Designing a minibinder for a Spirochaetota DUF4926 protein

The target was a DUF4926 domain-containing protein from Spirochaetota.

Target sequence: MKSYYIRTYSGSTDYLSILDETAEGFMVRIYRDQDGYEKIIDEYMPASLFESCIRTGYLLEIEKKAASASA

Starting binder: SEEARDEALEALDEMVRSKSFDEDRLARALERALGGPVDREVVRFIRDVLESEPARSVEDAIALIFAAAIQIGDEAMRRLAIELSQAAEARRQ

Computed backbone of the complex, before any changes:
């Protein structure tokens, strides 16, 4: 399961996990830190929107040190 | 409506090209595409995000609107950004 850090404009820590990938887009789960409680949002992101979020720096891939360890 | 979303995309594209995001114009574009009023504090936040990270394309501007909507917890604006992304893709076809 691939996960991304979400850049916030308020200093909170949020992240996004990909639940399902299709040819047209991604089903994602967004984990928002809301005053110490985690709020979960499930959303569909068209592929072009997702790519733009990567390009603008809104999503930053969580670095993988050992890719084989995820198998 | 589809026409309202296309008009919003044209307004966004022009603001991106001019590198100028007027709060009133942004509010009108978002309200027309949404089909209802938008809180001016939300519009101002979105404008501030757009100005802090100058988009190079309308697609990048839409992504920044999406990001702003997630940050503030505005579900209607989040879904509007997705609809605008789909409309922008359709226009390029």
């Amino acid at each position: 399961m691939k996960s991304y850090y979400i850049r916030t404009y308020s200093g909170s820590t949020d992240y996004l996990s990909i639940l399902d990938e299709t040819a047209e887009g991604f089903m994602v789960r967004i984990y928002r830190d809301q005053d110490g409680y985690e709020k979960i949002i499930d959303e569909y992101m068209p592929a072009s929107l997702f790519e733009s979020c990567i390009r603008t720096g809104y999503l930053l891939e969580i670095e993988k040190k050992a890719a084989s360890a995820s198998a | 409506s589809e026409e309202a979303r296309d008009e919003a995309l044209e307004a966004l594209d022009e603001m991106v090209r001019s590198k100028s995001f007027d709060e009133d114009r942004l509010a009108r574009a978002l309200e027309r595409a949404l089909g209802g009023p938008v809180d001016r504090e939300v519009v101002r936040f979105i404008r501030d995000v757009l100005e802090s990270e100058p988009a190079r394309s309308v697609e990048d501007a839409i992504a920044l609107i999406f990001a702003a909507a997630i940050q503030i917890g505005d579900e209607a604006m989040r879904r509007l950004a997705i609809e605008l992304s789909q409309a922008a893709e359709a226009r390029r076809q």

All structures and outcomes here come from computation, and none was measured in an experiment.

Round 1 tried E53P/Q71D on the starting binder, which served as the first reference, and predicted binding was essentially unchanged. In a binder loop, proline gave up the salt bridge from E53 to the target's R7. On binder helix 4, Q71 had packed against the target's Y9 and hydrogen bonded to its backbone and to S10. Aspartate kept the S10 bond and a backbone bond to the target's R32, but lost Y9 and sat near the like-charged D14. The pair was set aside.

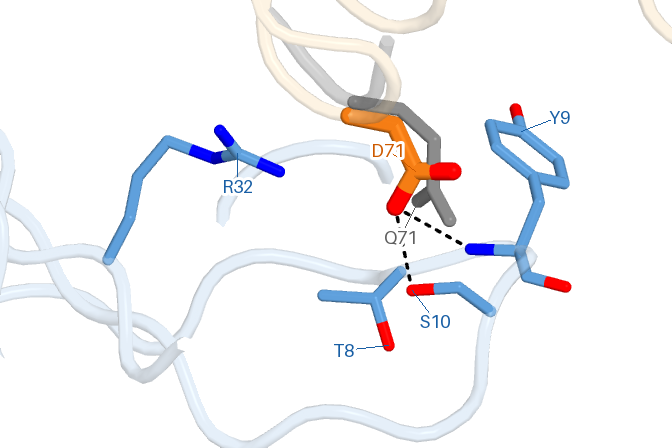
Q71D beside target residues T8, Y9, S10 and R32, with the old side chain in gray, the new one in orange and the target in blue. Dashes in these pictures mark polar contacts in a single prediction; a bond that most other predictions lack is treated as absent in the text.

Q71F/I82M, in round 2, gave a predicted loss and was dropped. Phenylalanine lay against the target's T8, Y9 and S10, but its ring could not replace the glutamine's side-chain hydrogen bonds to this polar loop. On binder helix 5, methionine kept I82's contact with the target's E43 and lost the one with P46. Either change could have been responsible.

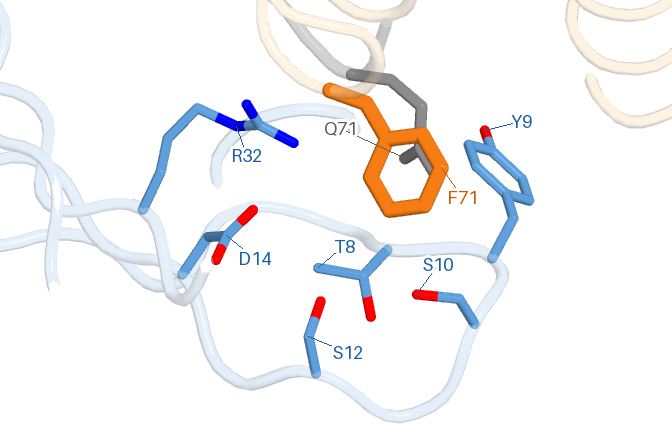
Q71F with target residues T8, Y9, S10, D14 and R32.

Round 3 combined E59L/Q71D, with no real change in predicted binding, so the reference stood. The binder's E59, on helix 4, had only grazed the target's S52 and R55, and leucine just brushed S52. This time D71 packed along the target's T8, Y9 and S10 and hydrogen bonded to that loop, though it remained close to D14. A short polar side chain could apparently stand in for glutamine.

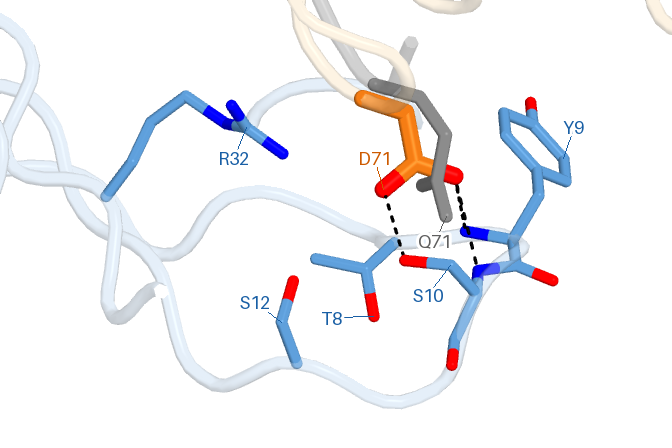
Q71D against target residues T8, Y9, S10 and R32.

With D60Q/L64D in round 4, both on helix 4, predicted binding again held level. Neutral glutamine lost D60's salt bridge to the target's R55 while still resting on T56. L64 had made little contact, whereas aspartate packed on the target's Y58 and hydrogen bonded to it, and the binder's F66 lost touch with that tyrosine. The new bond may have offset the lost ones. Neither edit was kept.

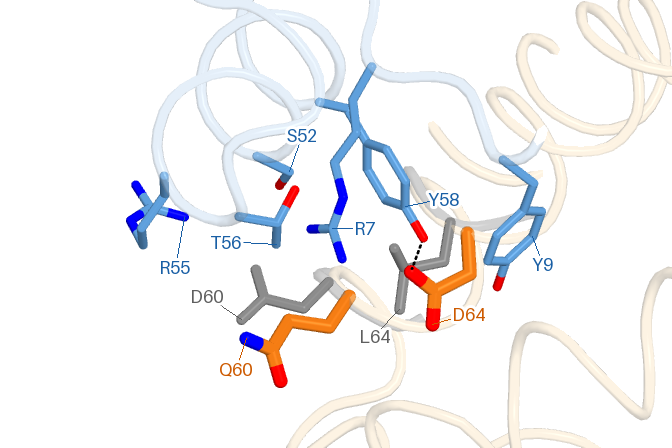
D60Q and L64D near target residues R55, T56 and Y58.

Round 5 made D60E/S85A, which left the prediction about where it was, and the reference stayed. The longer glutamate preserved both the salt bridge to the target's R55 and the packing on T56. On helix 5, alanine traded S85's hydrogen bond to the target's S48 for a nonpolar contact with L49. Both sites seemed to tolerate a modest change.

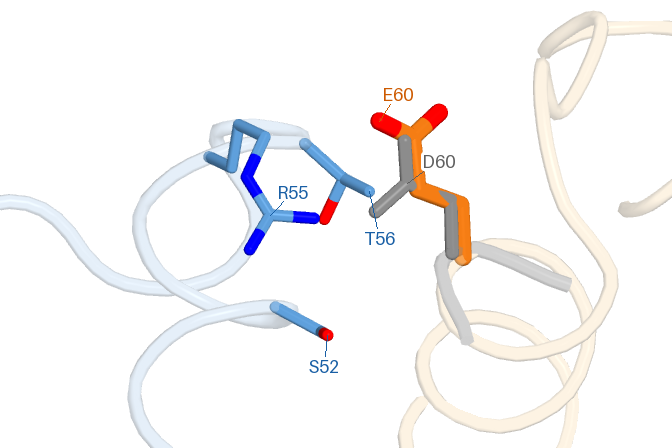
D60E beside target residues S52, R55 and T56.

In round 6, F66W/D74S produced a predicted gain and became the new reference. On helix 4, F66 had packed on the target's M45, L49 and Y58. Tryptophan kept M45 and L49, extended to I6, L16, C53 and L59, and hydrogen bonded to E43, while the binder's L64 settled against Y58. An indole suits such a site, offering a broad face to nonpolar side chains and an NH to a nearby acid. Binder loop position 74 had no steady target contact before or after, so tryptophan was the likelier cause, although it was not tested alone.

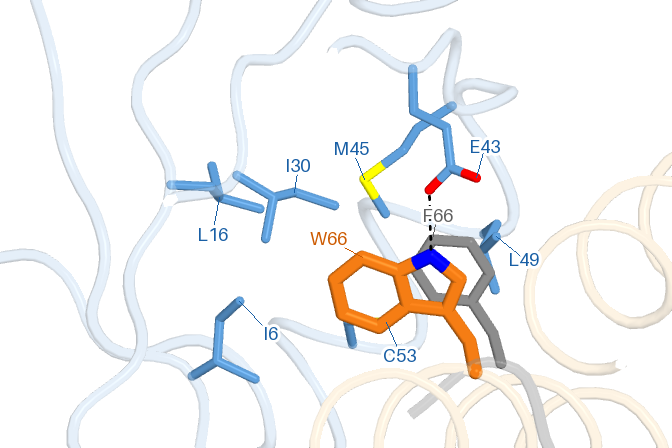
F66W among target residues I6, L16, E43, M45, L49 and C53.

A63I/G73Y followed in round 7, and predicted binding was much weaker. The binder's A63, on helix 4, had sat against the target's S52, C53 and Y58. Isoleucine added T56, which the binder's D60 stopped packing on. Tyrosine replaced a loop glycine that had just skimmed the target's R32, packing on R32, Q34 and K39 and hydrogen bonding to Q34. The added contacts did not explain the loss. Perhaps the branched side chain crowded a snug site, or the loop needed glycine's flexibility. The pair was discarded.

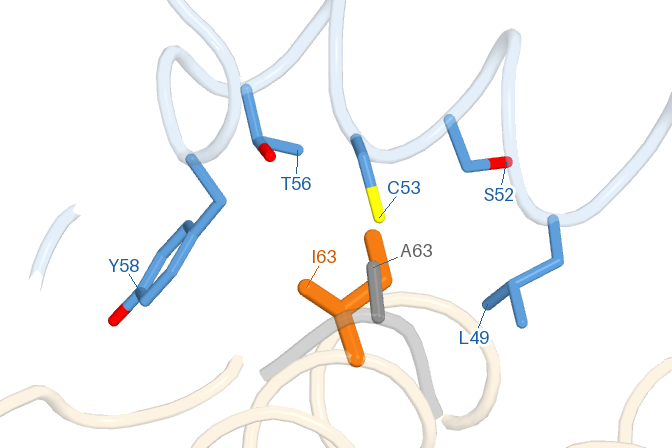
A63I facing target residues S52, C53, T56 and Y58.

Round 8 tested E53F/Q71V, a predicted loss that was also left behind. The binder's E53 had formed a salt bridge with the target's R7 and a hydrogen bond with Y9, and phenylalanine exchanged these for packing on T8, Y9 and Y58. Valine at 71 retained T8 and the backbone bond to R32, but no longer reached Y9 or S10. Both edits removed polar groups facing the same target loop, and the new packing apparently did not compensate.

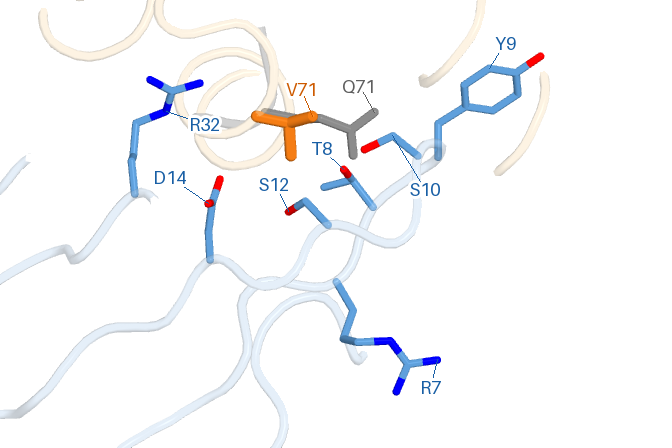
Q71V with target residues T8, Y9, S10 and R32.

Round 9 introduced L64F/I70A on helix 4, and predicted binding weakened. Phenylalanine packed on the target's Y58 just as leucine had. The larger change was at 70, where isoleucine had lain against the target's I6, I30 and R32 and made a backbone hydrogen bond to R32. Alanine hardly reached the target at all. Uncovering those nonpolar strand residues was the more plausible cost, and the reference was retained.

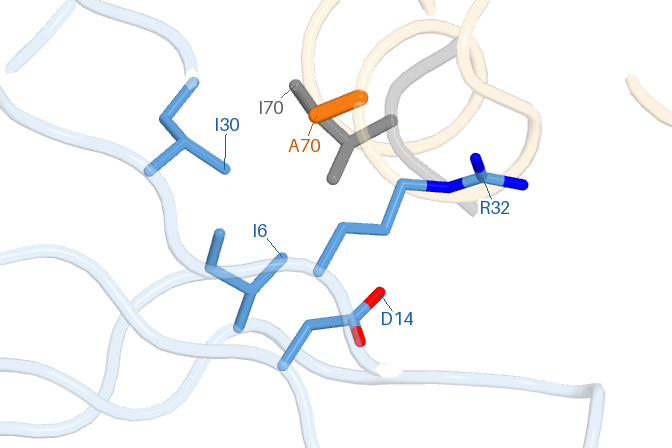
I70A opposite target residues I6, I30 and R32.

For V49T/W66F in round 10, the prediction was about even with the reference, which kept its tryptophan. On binder helix 3, threonine lost V49's packing on the target's Y9. Phenylalanine at 66 touched only the target's M45 and L49, giving up the wider patch and the E43 bond. The binder's A67 also left Y58, and Q71 switched its hydrogen bond from the Y9 backbone to S10. The contacts did not explain why so little changed, and the result cast some doubt on how much tryptophan alone had contributed in round 6.

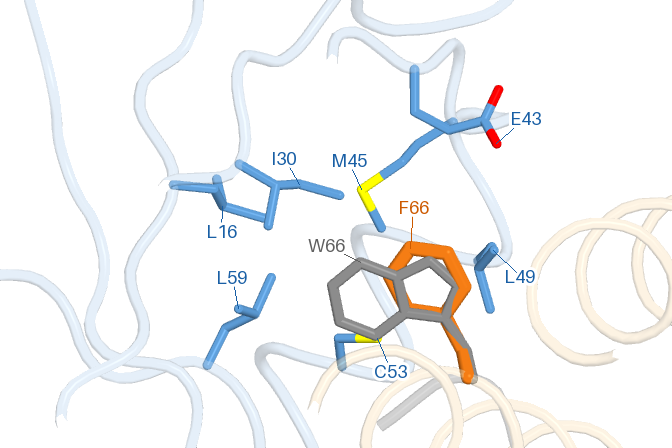
W66F among target residues L16, E43, M45, L49, C53 and L59.

Round 11 brought F45D/R78N, and predicted binding was stronger, so both edits entered the reference. On helix 3, the binder's F45 had packed on the target's Y9, while aspartate made no lasting contact. On helix 5, asparagine replaced R78's packing and salt bridge with a hydrogen bond to the same target residue, E43. The binder's V49 and Q71 also let go of Y9, as E53 packed against it and Q71 bonded to S10. The gain was not obvious from these contacts. It may have reflected a better fit around Y9 or a compact partner for E43, and neither edit could be credited alone.

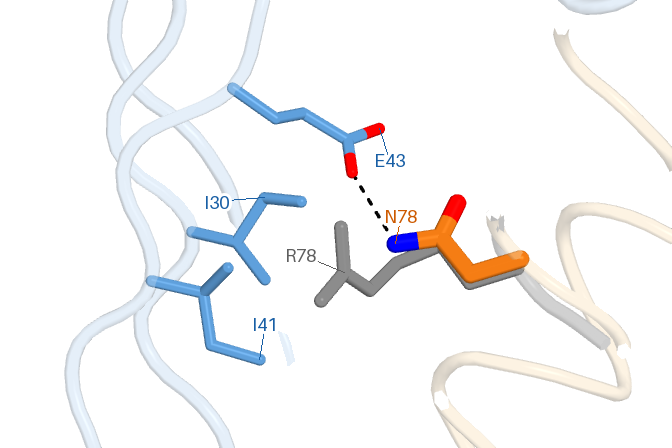
R78N near target residues I30, I41 and E43.

Round 12 paired Q71V/S85R and gave a large predicted loss, with the binder adopting a different pose. Q71 had packed on the target's T8 and bonded to S10 and R32, whereas valine now lay on I6 and I30. The long arginine lost S85's hydrogen bond to the target's S48 and scarcely touched it. Removing polar anchors at separate sites may have let the binder shift. The edits were not kept.

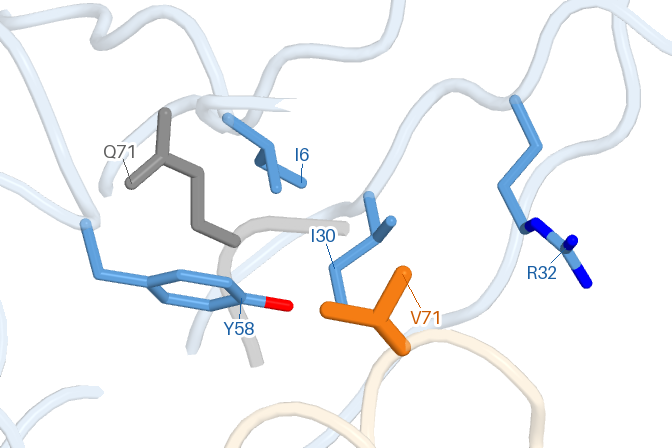
Q71V with target residues I6, I30, R32 and Y58, the old binder laid onto the new pose.

Predicted binding also fell with L64K/I72A in round 13, leaving the reference in place. Lysine kept L64's contact with the target's Y58 and added Y9. At the end of helix 4, I72's backbone bond to the target's R32 disappeared with alanine, which suggested a local shift, since alanine has the same backbone groups. The binder's E53 lost its packing on Y9, and D60 lost R55 and T56. Its E59 took over the R55 salt bridge and bonded to S52, apparently without making up the difference.

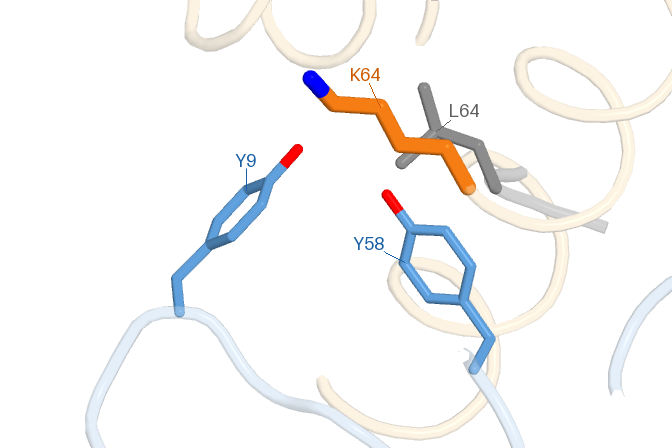
L64K beside target residues Y9 and Y58.

In round 14, E53L/D60T made predicted binding far weaker and was rejected. The binder's E53 had packed on the target's Y9 and hydrogen bonded to Y58, but leucine held no steady contact. Threonine stayed on the target's T56 but could not form a salt bridge with R55. The binder's D45 and Q71 picked up Y9, while W66 lost its bond to E43. Each acid had been replaced earlier without a net penalty, so their combined removal or the altered reference may have mattered.

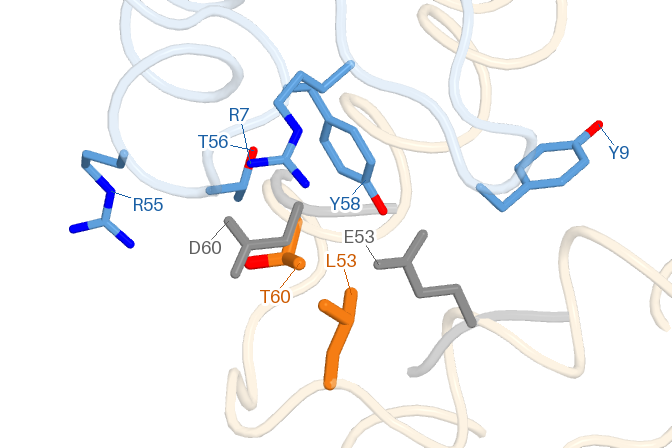
D60T and E53L with target residues R7, Y9, R55, T56 and Y58.

E59N/N78E, in round 15, resulted in a predicted loss and was not carried forward. Binder position 59 stayed at the fringe of the target's S52 and R55. Glutamate at 78 replaced a hydrogen bond to the target's E43 with a close approach between negative charges. The binder's I82 gained packing on E43, but W66 lost its bond to it. Charge repulsion was the simplest explanation, given that arginine and asparagine had both paired with this acid.

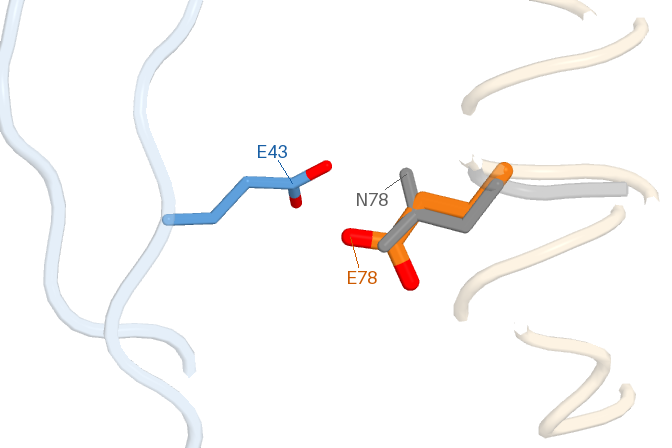
N78E next to target residue E43.

Round 16 applied E53S/Q71L, and the predicted loss was large. Serine was too short to keep E53's packing on the target's Y9 or its bond to Y58. Leucine at 71 kept T8 and the R32 backbone bond but could not hydrogen bond to S10, and the binder's W66 again lost its E43 bond. As in round 8, both polar contacts to this side of the target were removed together, probably at a cost. The reference was unchanged.

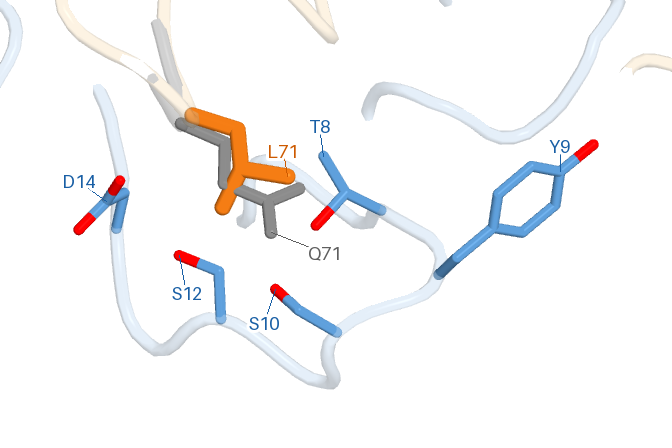
Q71L against target residues T8, Y9, S10 and D14.

The best design overall was the round 11 reference, carrying F45D/F66W/D74S/R78N. Its predicted binding was far stronger than that of the starting binder, and its interface was modelled with confidence.

Final binder: SEEARDEALEALDEMVRSKSFDEDRLARALERALGGPVDREVVRDIRDVLESEPARSVEDAIALIWAAAIQIGSEAMNRLAIELSQAAEARRQ

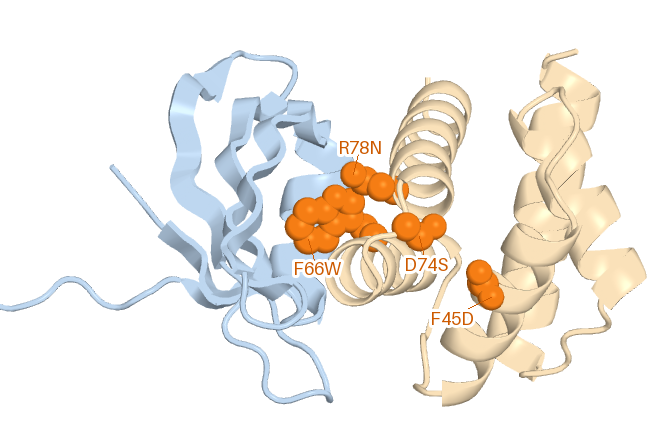
The final complex, with the target in pale blue, the binder in pale orange and the side chains that differ from the start as orange spheres.

The predictions favor a binder whose helix 4 covers the target's nonpolar patch. That means a large aromatic at binder position 66, facing the target's I6, L16, M45, L49, C53 and L59. Tryptophan covered the most, though phenylalanine was tolerated. They also favor a bulky aliphatic at 70 over the target's I30 and R32, a small residue at 63 against S52 and C53, and preserved backbone bonds from binder positions 70 to 72 to R32. L64 and A67 rest on the target's Y58, and I82 on its P46.

Around that core, the predictions favor polar partners: glutamate at binder position 53 for the target's Y9 and Y58, an acid at 60 for R55, glutamine or perhaps aspartate at 71 for S10, asparagine at 78 for E43, and a small residue at 85 near S48. They argue against a nonpolar side chain at 71, an acid at 78, shrinking 70 or 72, and added bulk at 63, 73 or 85. Because every edit came with a partner, these preferences remain inferences, with the most consistent support for keeping position 71 polar.